The target was a CBS domain-containing protein from Bacillota: MKSVKDIMTSDVSICHTNDQLSDAASMMKEKNVGAIPVCDDQGNLMGMVTDRDLVIRGYAAKKPDSTPIQQVMSDRMYSCTPDCSLEEASRIMAEHQVRRLPVVENGKLSGILSLGDLSTEEMSDHAAGVALQDISERPEVH

The starting design was an 87-residue minibinder: SREERVERFLEFIIFVLKYLEEEVDDPEDRKIIRKLLKQARKLEKEWKKVVKGGSDNPEAREAVRARIIELAREVLEFIRKIRREKD

The predicted pose of the binder on its target:
Amino acid sequence: MKSVKDIMTSDVSICHTNDQLSDAASMMKEKNVGAIPVCDDQGNLMGMVTDRDLVIRGYAAKKPDSTPIQQVMSDRMYSCTPDCSLEEASRIMAEHQVRRLPVVENGKLSGILSLGDLSTEEMSDHAAGVALQDISERPEVH
Amino acid sequence: SREERVERFLEFIIFVLKYLEEEVDDPEDRKIIRKLLKQARKLEKEWKKVVKGGSDNPEAREAVRARIIELAREVLEFIRKIRREKD
Repeated sequence: MKSVKDIMTSDVSICHTNDQLSDAASMMKEKNVGAIPVCDDQGNLMGMVTDRDLVIRGYAAKKPDSTPIQQVMSDRMYSCTPDCSLEEASRIMAEHQVRRLPVVENGKLSGILSLGDLSTEEMSDHAAGVALQDISERPEVH
Repeated sequence: SREERVERFLEFIIFVLKYLEEEVDDPEDRKIIRKLLKQARKLEKEWKKVVKGGSDNPEAREAVRARIIELAREVLEFIRKIRREKD
């Protein structure tokens, strides 16, 4: 049975809380992502910074480029563990409208799960696995 | 519960399709996404009706599940198409 650790990206590009807004923007461009995990110096996950955060809370608020990422990052954070099921990860993403889900073990960032990878895997599993479950779930006749 | 799992999967399909709609610029692809969204929302309503009917109508539940499986296949094909076009 697959879990988040089986499909997550473990080599995760991160920002630190004191990195500048421009550092986050450059990394988003280079990695072609809209959200980056923000960690402290000890590797503890402190939050996520999104391209929307940079636009709305940075640029629109007229913050200088040197502003620390911590001042604009989202304080709402949703995460999962490496052993989390794909169904639970899907529920978290859909319920909270997040497209990248940090994977955390003992407070430390272990990886990141993208909606692209999760959706591919979940659609494939349901297209094949639900058909088999439907057969095995047929009601017993007396 | 299995009924809740189906509901959550349909919510996930709708979330994925809304995300794809934001990512895709091609007007023809956007039309496909909107068609799939209509199908997903219709199936969501149909599933709620058959769940409300309880276990007394298992054939209706299986018919709706079969259509959800087919929708999942169509969405999967579309995800794979879009991802191949990116890399």

The site was a largely helical surface of the target, running from E87 to R99 and from L115 to A127, with E137 at its edge. It mixed greasy side chains, such as M93, L115 and M123, with charged ones. The binder met it with its first and third helices. All structures and outcomes here came from a prediction model, so effects on binding are informed guesses and were never measured.

## Design 1: A tryptophan at position 12

F12W, E22L and R80K together made the binder far less likely to bind, by the model. No reliable complex emerged. Binder F12 had nestled among target S90, L115, L118, S119, E122 and M123, where tryptophan may have been too bulky. But E22L also removed a salt bridge to target R99, so the cause was uncertain. Binder R80 had only grazed the target.

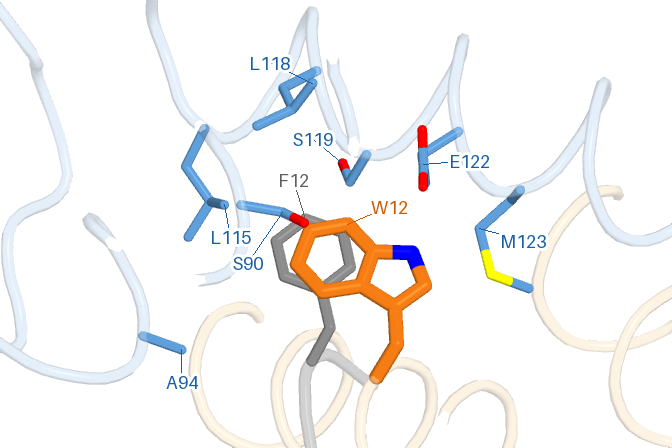
F12W near target L115, L118 and M123, with the old side chain gray, the new one orange and the target's residues blue. Only one of the repeated predictions is pictured each time, with dashes for its possible hydrogen bonds; a bond that most other predictions lack is treated as absent in the text.

## Design 2: Branched side chains

With F9V, R65M and L76I, predicted binding became far less likely, and the model could not place the binder convincingly. Binder F9 and L76 had both rested against target M123, while R65 had no stable partner. Valine and isoleucine branch close to the backbone, which may have spoiled the packing or the helices themselves.

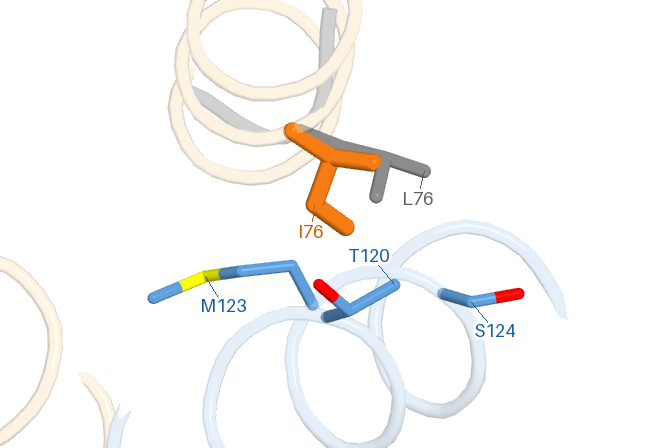
L76I, laid onto the earlier pose, beside target T120, M123 and S124.

## Design 3: A tyrosine on the third helix

R73Y alone lowered the modelled chance of binding. Like the arginine, the tyrosine leaned on target A127 and hydrogen-bonded to its backbone, so the contacts did not explain the loss.

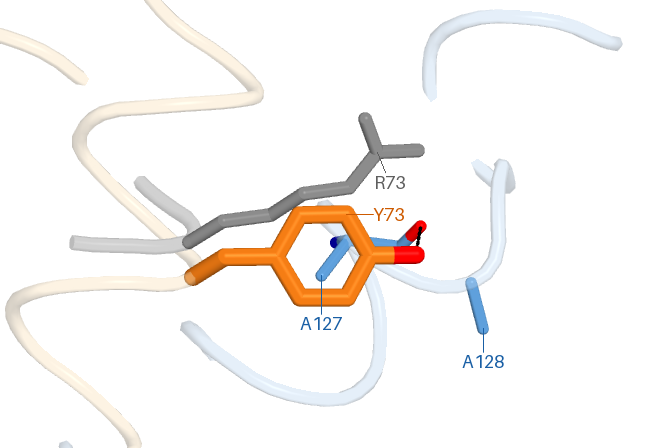
R73Y beside target A127 and A128.

## Design 4: Three polar replacements

The model rated F9N, Q39E and I69Q more likely to bind, and this design became the incumbent. On the third helix, Q69 kept isoleucine's packing against target A127 and added a hydrogen bond to its backbone, something a hydrocarbon side chain cannot do. Binder N9 still touched target H126 but lost M123, and E39 lay away from the interface. The new bond was a plausible source of the gain, though it was not tested alone.

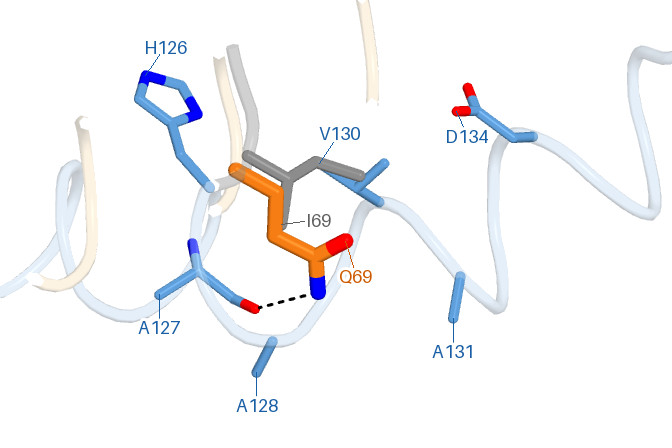
I69Q near target H126, A127 and A128.

## Design 5: A charge reversal

R2E left the predicted chance of binding about the same, and was not kept. Binder R2 had formed salt bridges with target D134 and E137, whereas glutamate made no lasting contact. Exposed ion pairs compete with water, and these apparently contributed little.

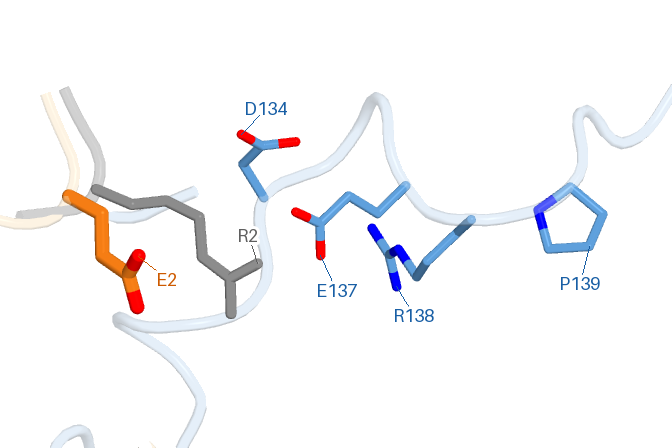
R2E near target D134 and E137.

## Design 6: Both ends of the first helix

R2Y, R5N and Y19H yielded a design less likely to bind, by the model. Binder Y2 traded its salt bridges for packing on target L132, and N5 lost arginine's bridge to target E87. Binder H19 stayed against target R99 and L115 and added a hydrogen bond to R99, which also paired with binder E23. Since R2 had seemed dispensable, the lost E87 bridge or the smaller ring at 19 may have mattered more.

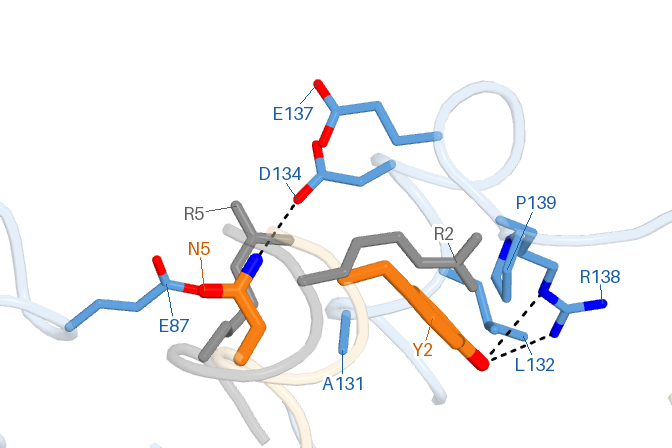
R2Y and R5N with target E87, L132, D134 and E137.

## Design 7: Position 9 revisited

N9F made binding more likely in the model, giving a new incumbent that retained Q39E and I69Q. Asparagine had reached only target H126; the restored ring also covered M123, and binder V16 regained contact with that methionine. Burying more of this greasy side chain probably helped. The result also suggested that design 4 had improved despite F9N.

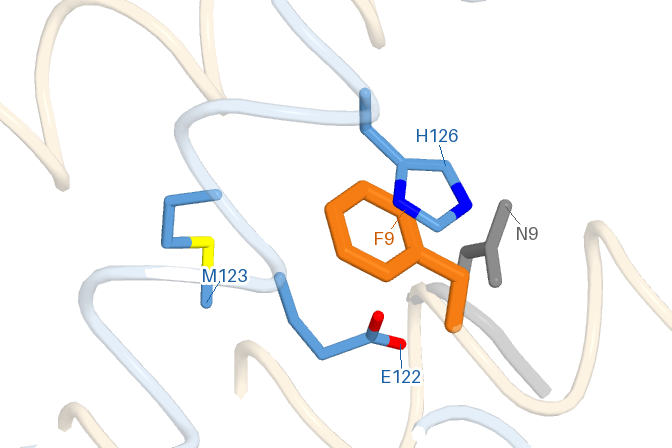
N9F beside target E122, M123 and H126.

## Design 8: A lysine at position 12

E3D, F12K and E62D were judged far less likely to bind, and the model found no dependable arrangement. Binder E3 and E62 had no steady partners, making F12K the main suspect. It put a charge where a ring had packed against target L115, L118 and M123.

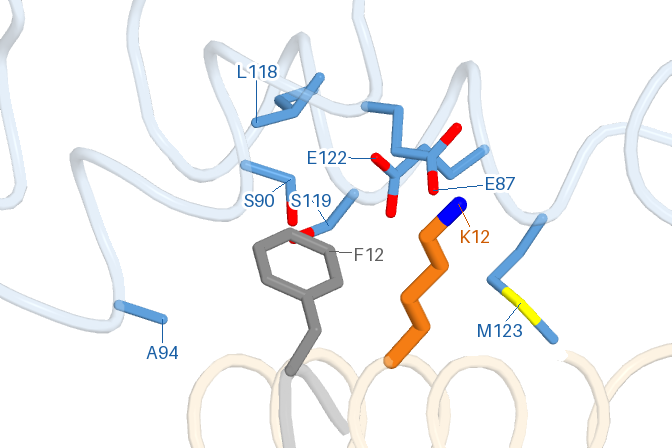
F12K near target L118, E122 and M123.

## Design 9: Arginine to lysine

R65K made no real difference to the prediction, and the incumbent stood. The binder's arginine had held no stable contact, and lysine merely brushed target L132 and D134.

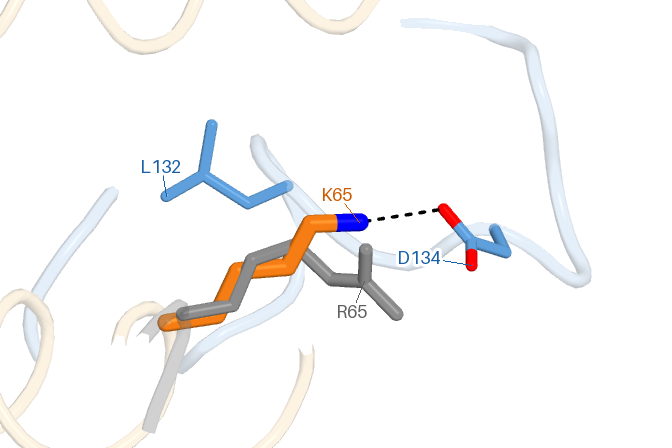
R65K near target L132 and D134.

## Design 10: The second helix

With K38A, the binder was about as likely to bind as before, by the model, and the change was dropped. Neither lysine nor alanine engaged the target from this helix.

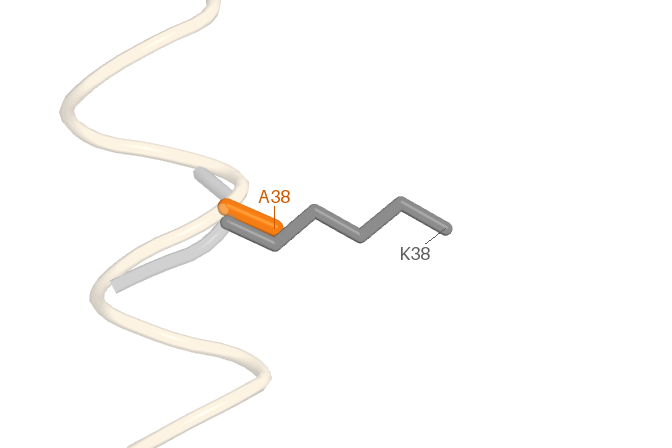
K38A, with no target residue close enough to draw.

## Design 11: A change in each helix

Y19D, V50L and R83K came out level with the incumbent in the model and were set aside. Binder D19 kept tyrosine's contacts with target R99 and L115 and added a salt bridge to R99. Binder K83 lost arginine's hydrogen bonds to target G116 and T120 and its bridge to D117, while L50 stayed off the interface. Elsewhere, binder R2 gained contacts with target D134 and I135, and R5 stopped packing on E87. Gains may have offset losses, or these polar contacts may have mattered little.

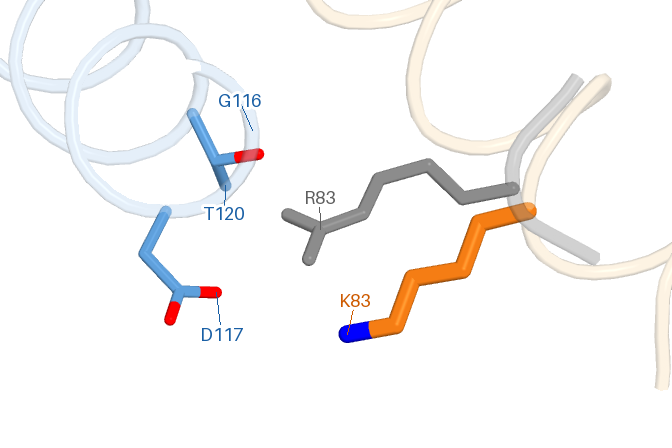
R83K beside target G116, D117 and T120.

## Design 12: Leucine, methionine and arginine

The modelled likelihood of binding held steady with R2L, I13M and K49R, so the incumbent remained. Binder position 2 shifted from target E137 to L132, and position 49 made no contact. Methionine at 13 packed on target M123 as isoleucine had, suggesting that either greasy side chain could serve.

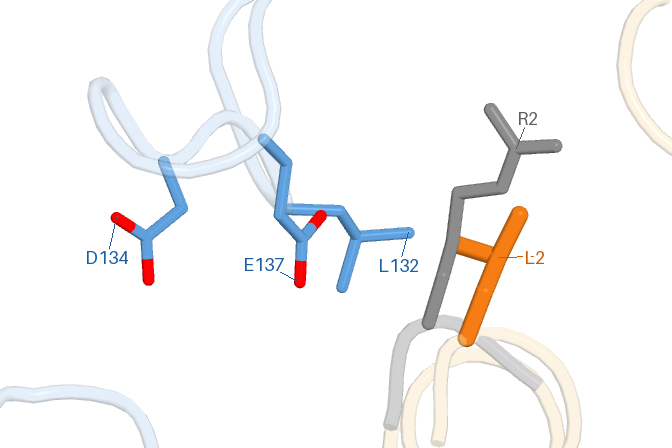
R2L near target L132, D134 and E137.

## Design 13: A leucine at position 62

E62L was no more or less likely to bind, by the model, and was not adopted. This spot on the binder's third helix had no steady target partner with either side chain.

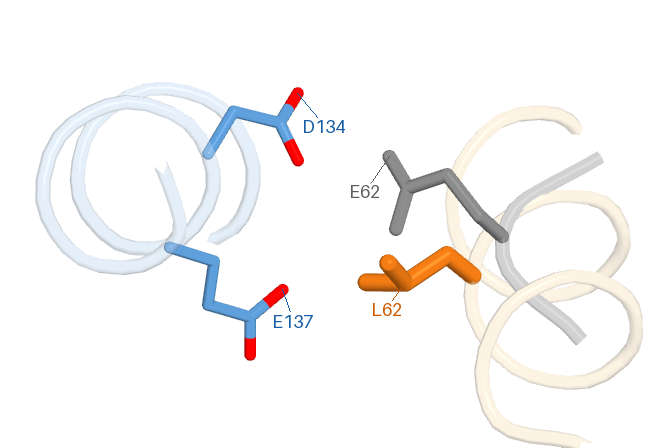
E62L with target D134 and E137.

## Design 14: A glutamine at position 62

E62Q left the prediction essentially unmoved, and the incumbent stayed. Glutamine made no stable contact either, so the binder's charge here seemed unimportant.

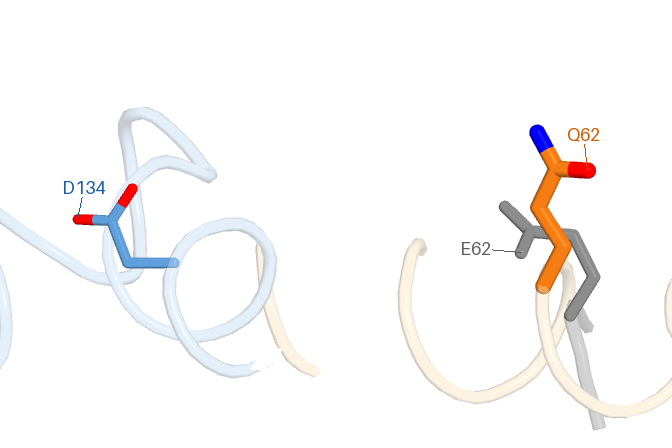
E62Q with target D134.

## Design 15: An aspartate at position 76

S1R, R2H and L76D sharply reduced the predicted chance of binding. The binder took up a different pose, with D76 hydrogen-bonded to target Y59 and paired with target K62, while R1 and H2 held no contacts. Leucine had packed on target T120, M123 and S124, and burying a charge there was probably too costly.

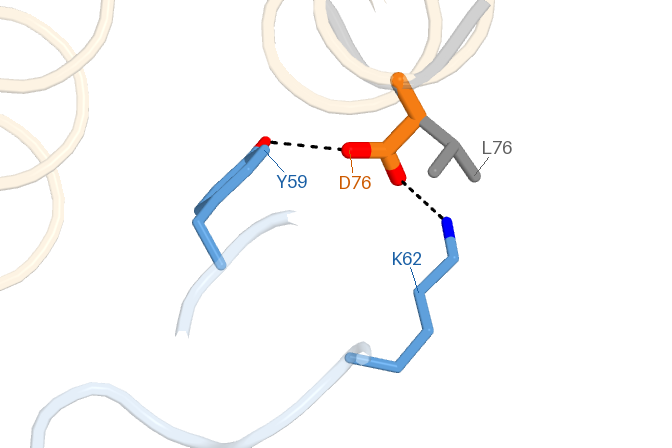
L76D beside target Y59 and K62, with the old binder laid onto the new pose.

## Design 16: Positions 9, 12 and 73

By the model, F9R, F12I and R73Q were far less likely to bind. No trustworthy complex formed. Binder R73 had only skimmed target A127 in the incumbent, so the likelier cause was losing both rings that had pressed on target M123.

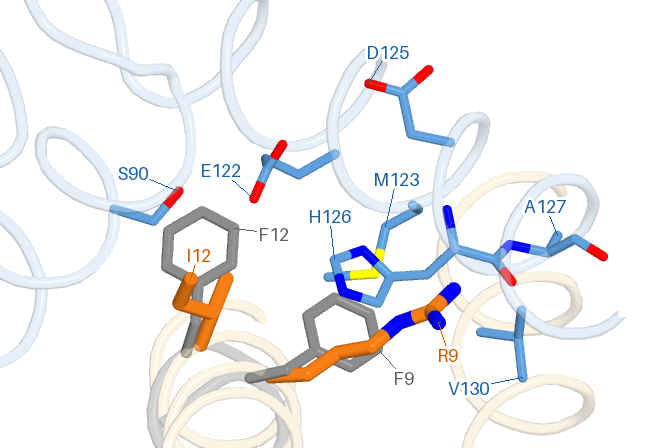
F12I and F9R, laid onto the earlier pose, near target S90, E122, M123 and H126.

## Design 17: Positions 13, 15 and 72

Binding became far less likely in the model with I13L, F15E and A72Q. The binder had no settled placement. Its F15 had covered target M93, A94, Q97 and L115, a mostly nonpolar patch ill suited to glutamate. Glutamine might also have crowded target H126 and A127, where alanine had fitted, and leucine at 13 altered the shape facing target M123.

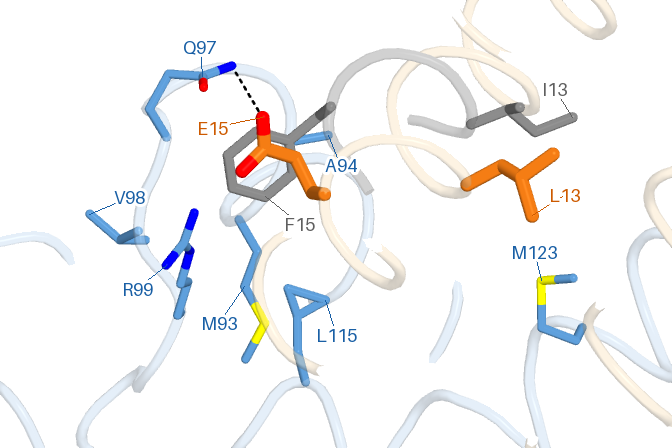
F15E and I13L near target M93, A94, L115 and M123.

## Design 18: Smaller side chains

R8N, F12L and L76V left the binder far less likely to bind, by the model, with no credible pose. Binder R8 had lain against target R91. The other two changes stayed hydrophobic but shrank side chains around target M123, suggesting that size and shape mattered as well as greasiness.

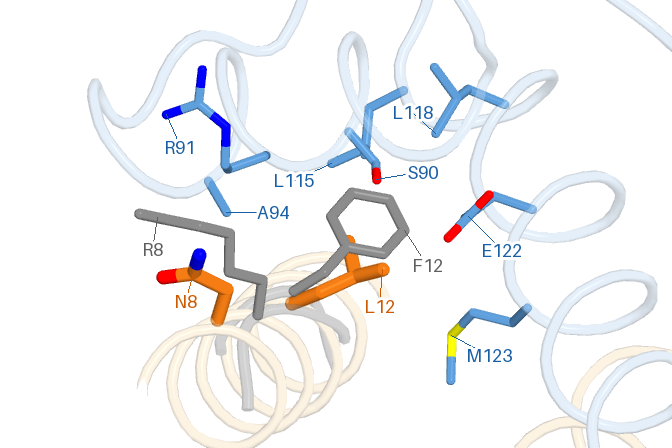
F12L and R8N near target R91, L115, L118 and M123.

## Design 19: Along the third helix

The model found R65M, L76K and R83S far less likely to bind. Binder K76 still touched target M123 and S124 but lost T120, S83 gave up arginine's polar network, and M65 just grazed target L132. Binder Q69 also lost target A127, and A72 lost H126. Design 11 had tolerated losing the R83 contacts, which pointed toward L76K without isolating it.

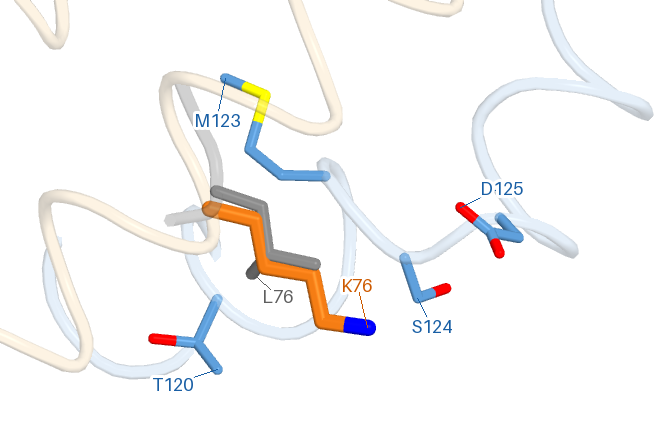
L76K beside target T120, M123 and S124.

## What the target wanted

The best overall was design 7, which differed from the start only by Q39E and I69Q and was far more likely to bind, by the model: SREERVERFLEFIIFVLKYLEEEVDDPEDRKIIRKLLKEARKLEKEWKKVVKGGSDNPEAREAVRARIQELAREVLEFIRKIRREKD

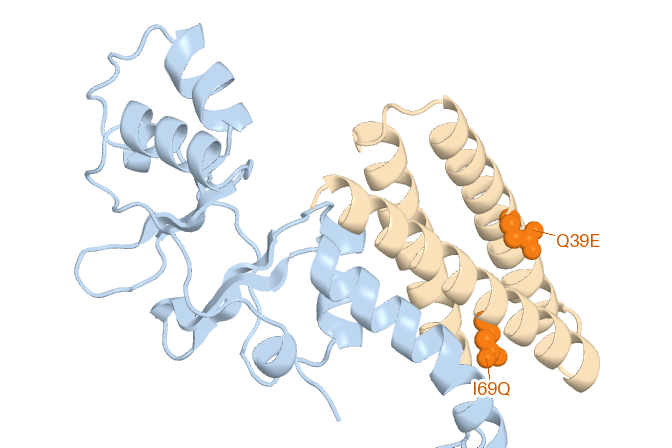
The final complex, with the target pale blue, the binder pale orange and the changed side chains, Q39E and I69Q, as orange spheres.

The predictions favored a close-fitting hydrophobic core around target M123 and L115. On the binder, that meant phenylalanines at 9, 12 and 15 and leucine at 76, supported by I13, V16, V75 and I79. Only F9 was tested alone, but every design that replaced F12, F15 or L76 fared far worse, always alongside other changes.

At the rim, the model favored a design with binder Q69 hydrogen-bonded to the backbone of target A127, a small A72 nearby, and arginine over tyrosine at 73. Binder R5, E23 and R83 supplied opposite charges to target E87, R99 and D117, though none was shown to be essential. Binder positions 2, 38 and 62 accepted varied chemistry, and 65 accepted lysine. The changes to avoid, by these predictions, were those that put charge into the core or altered the size and shape of its main side chains.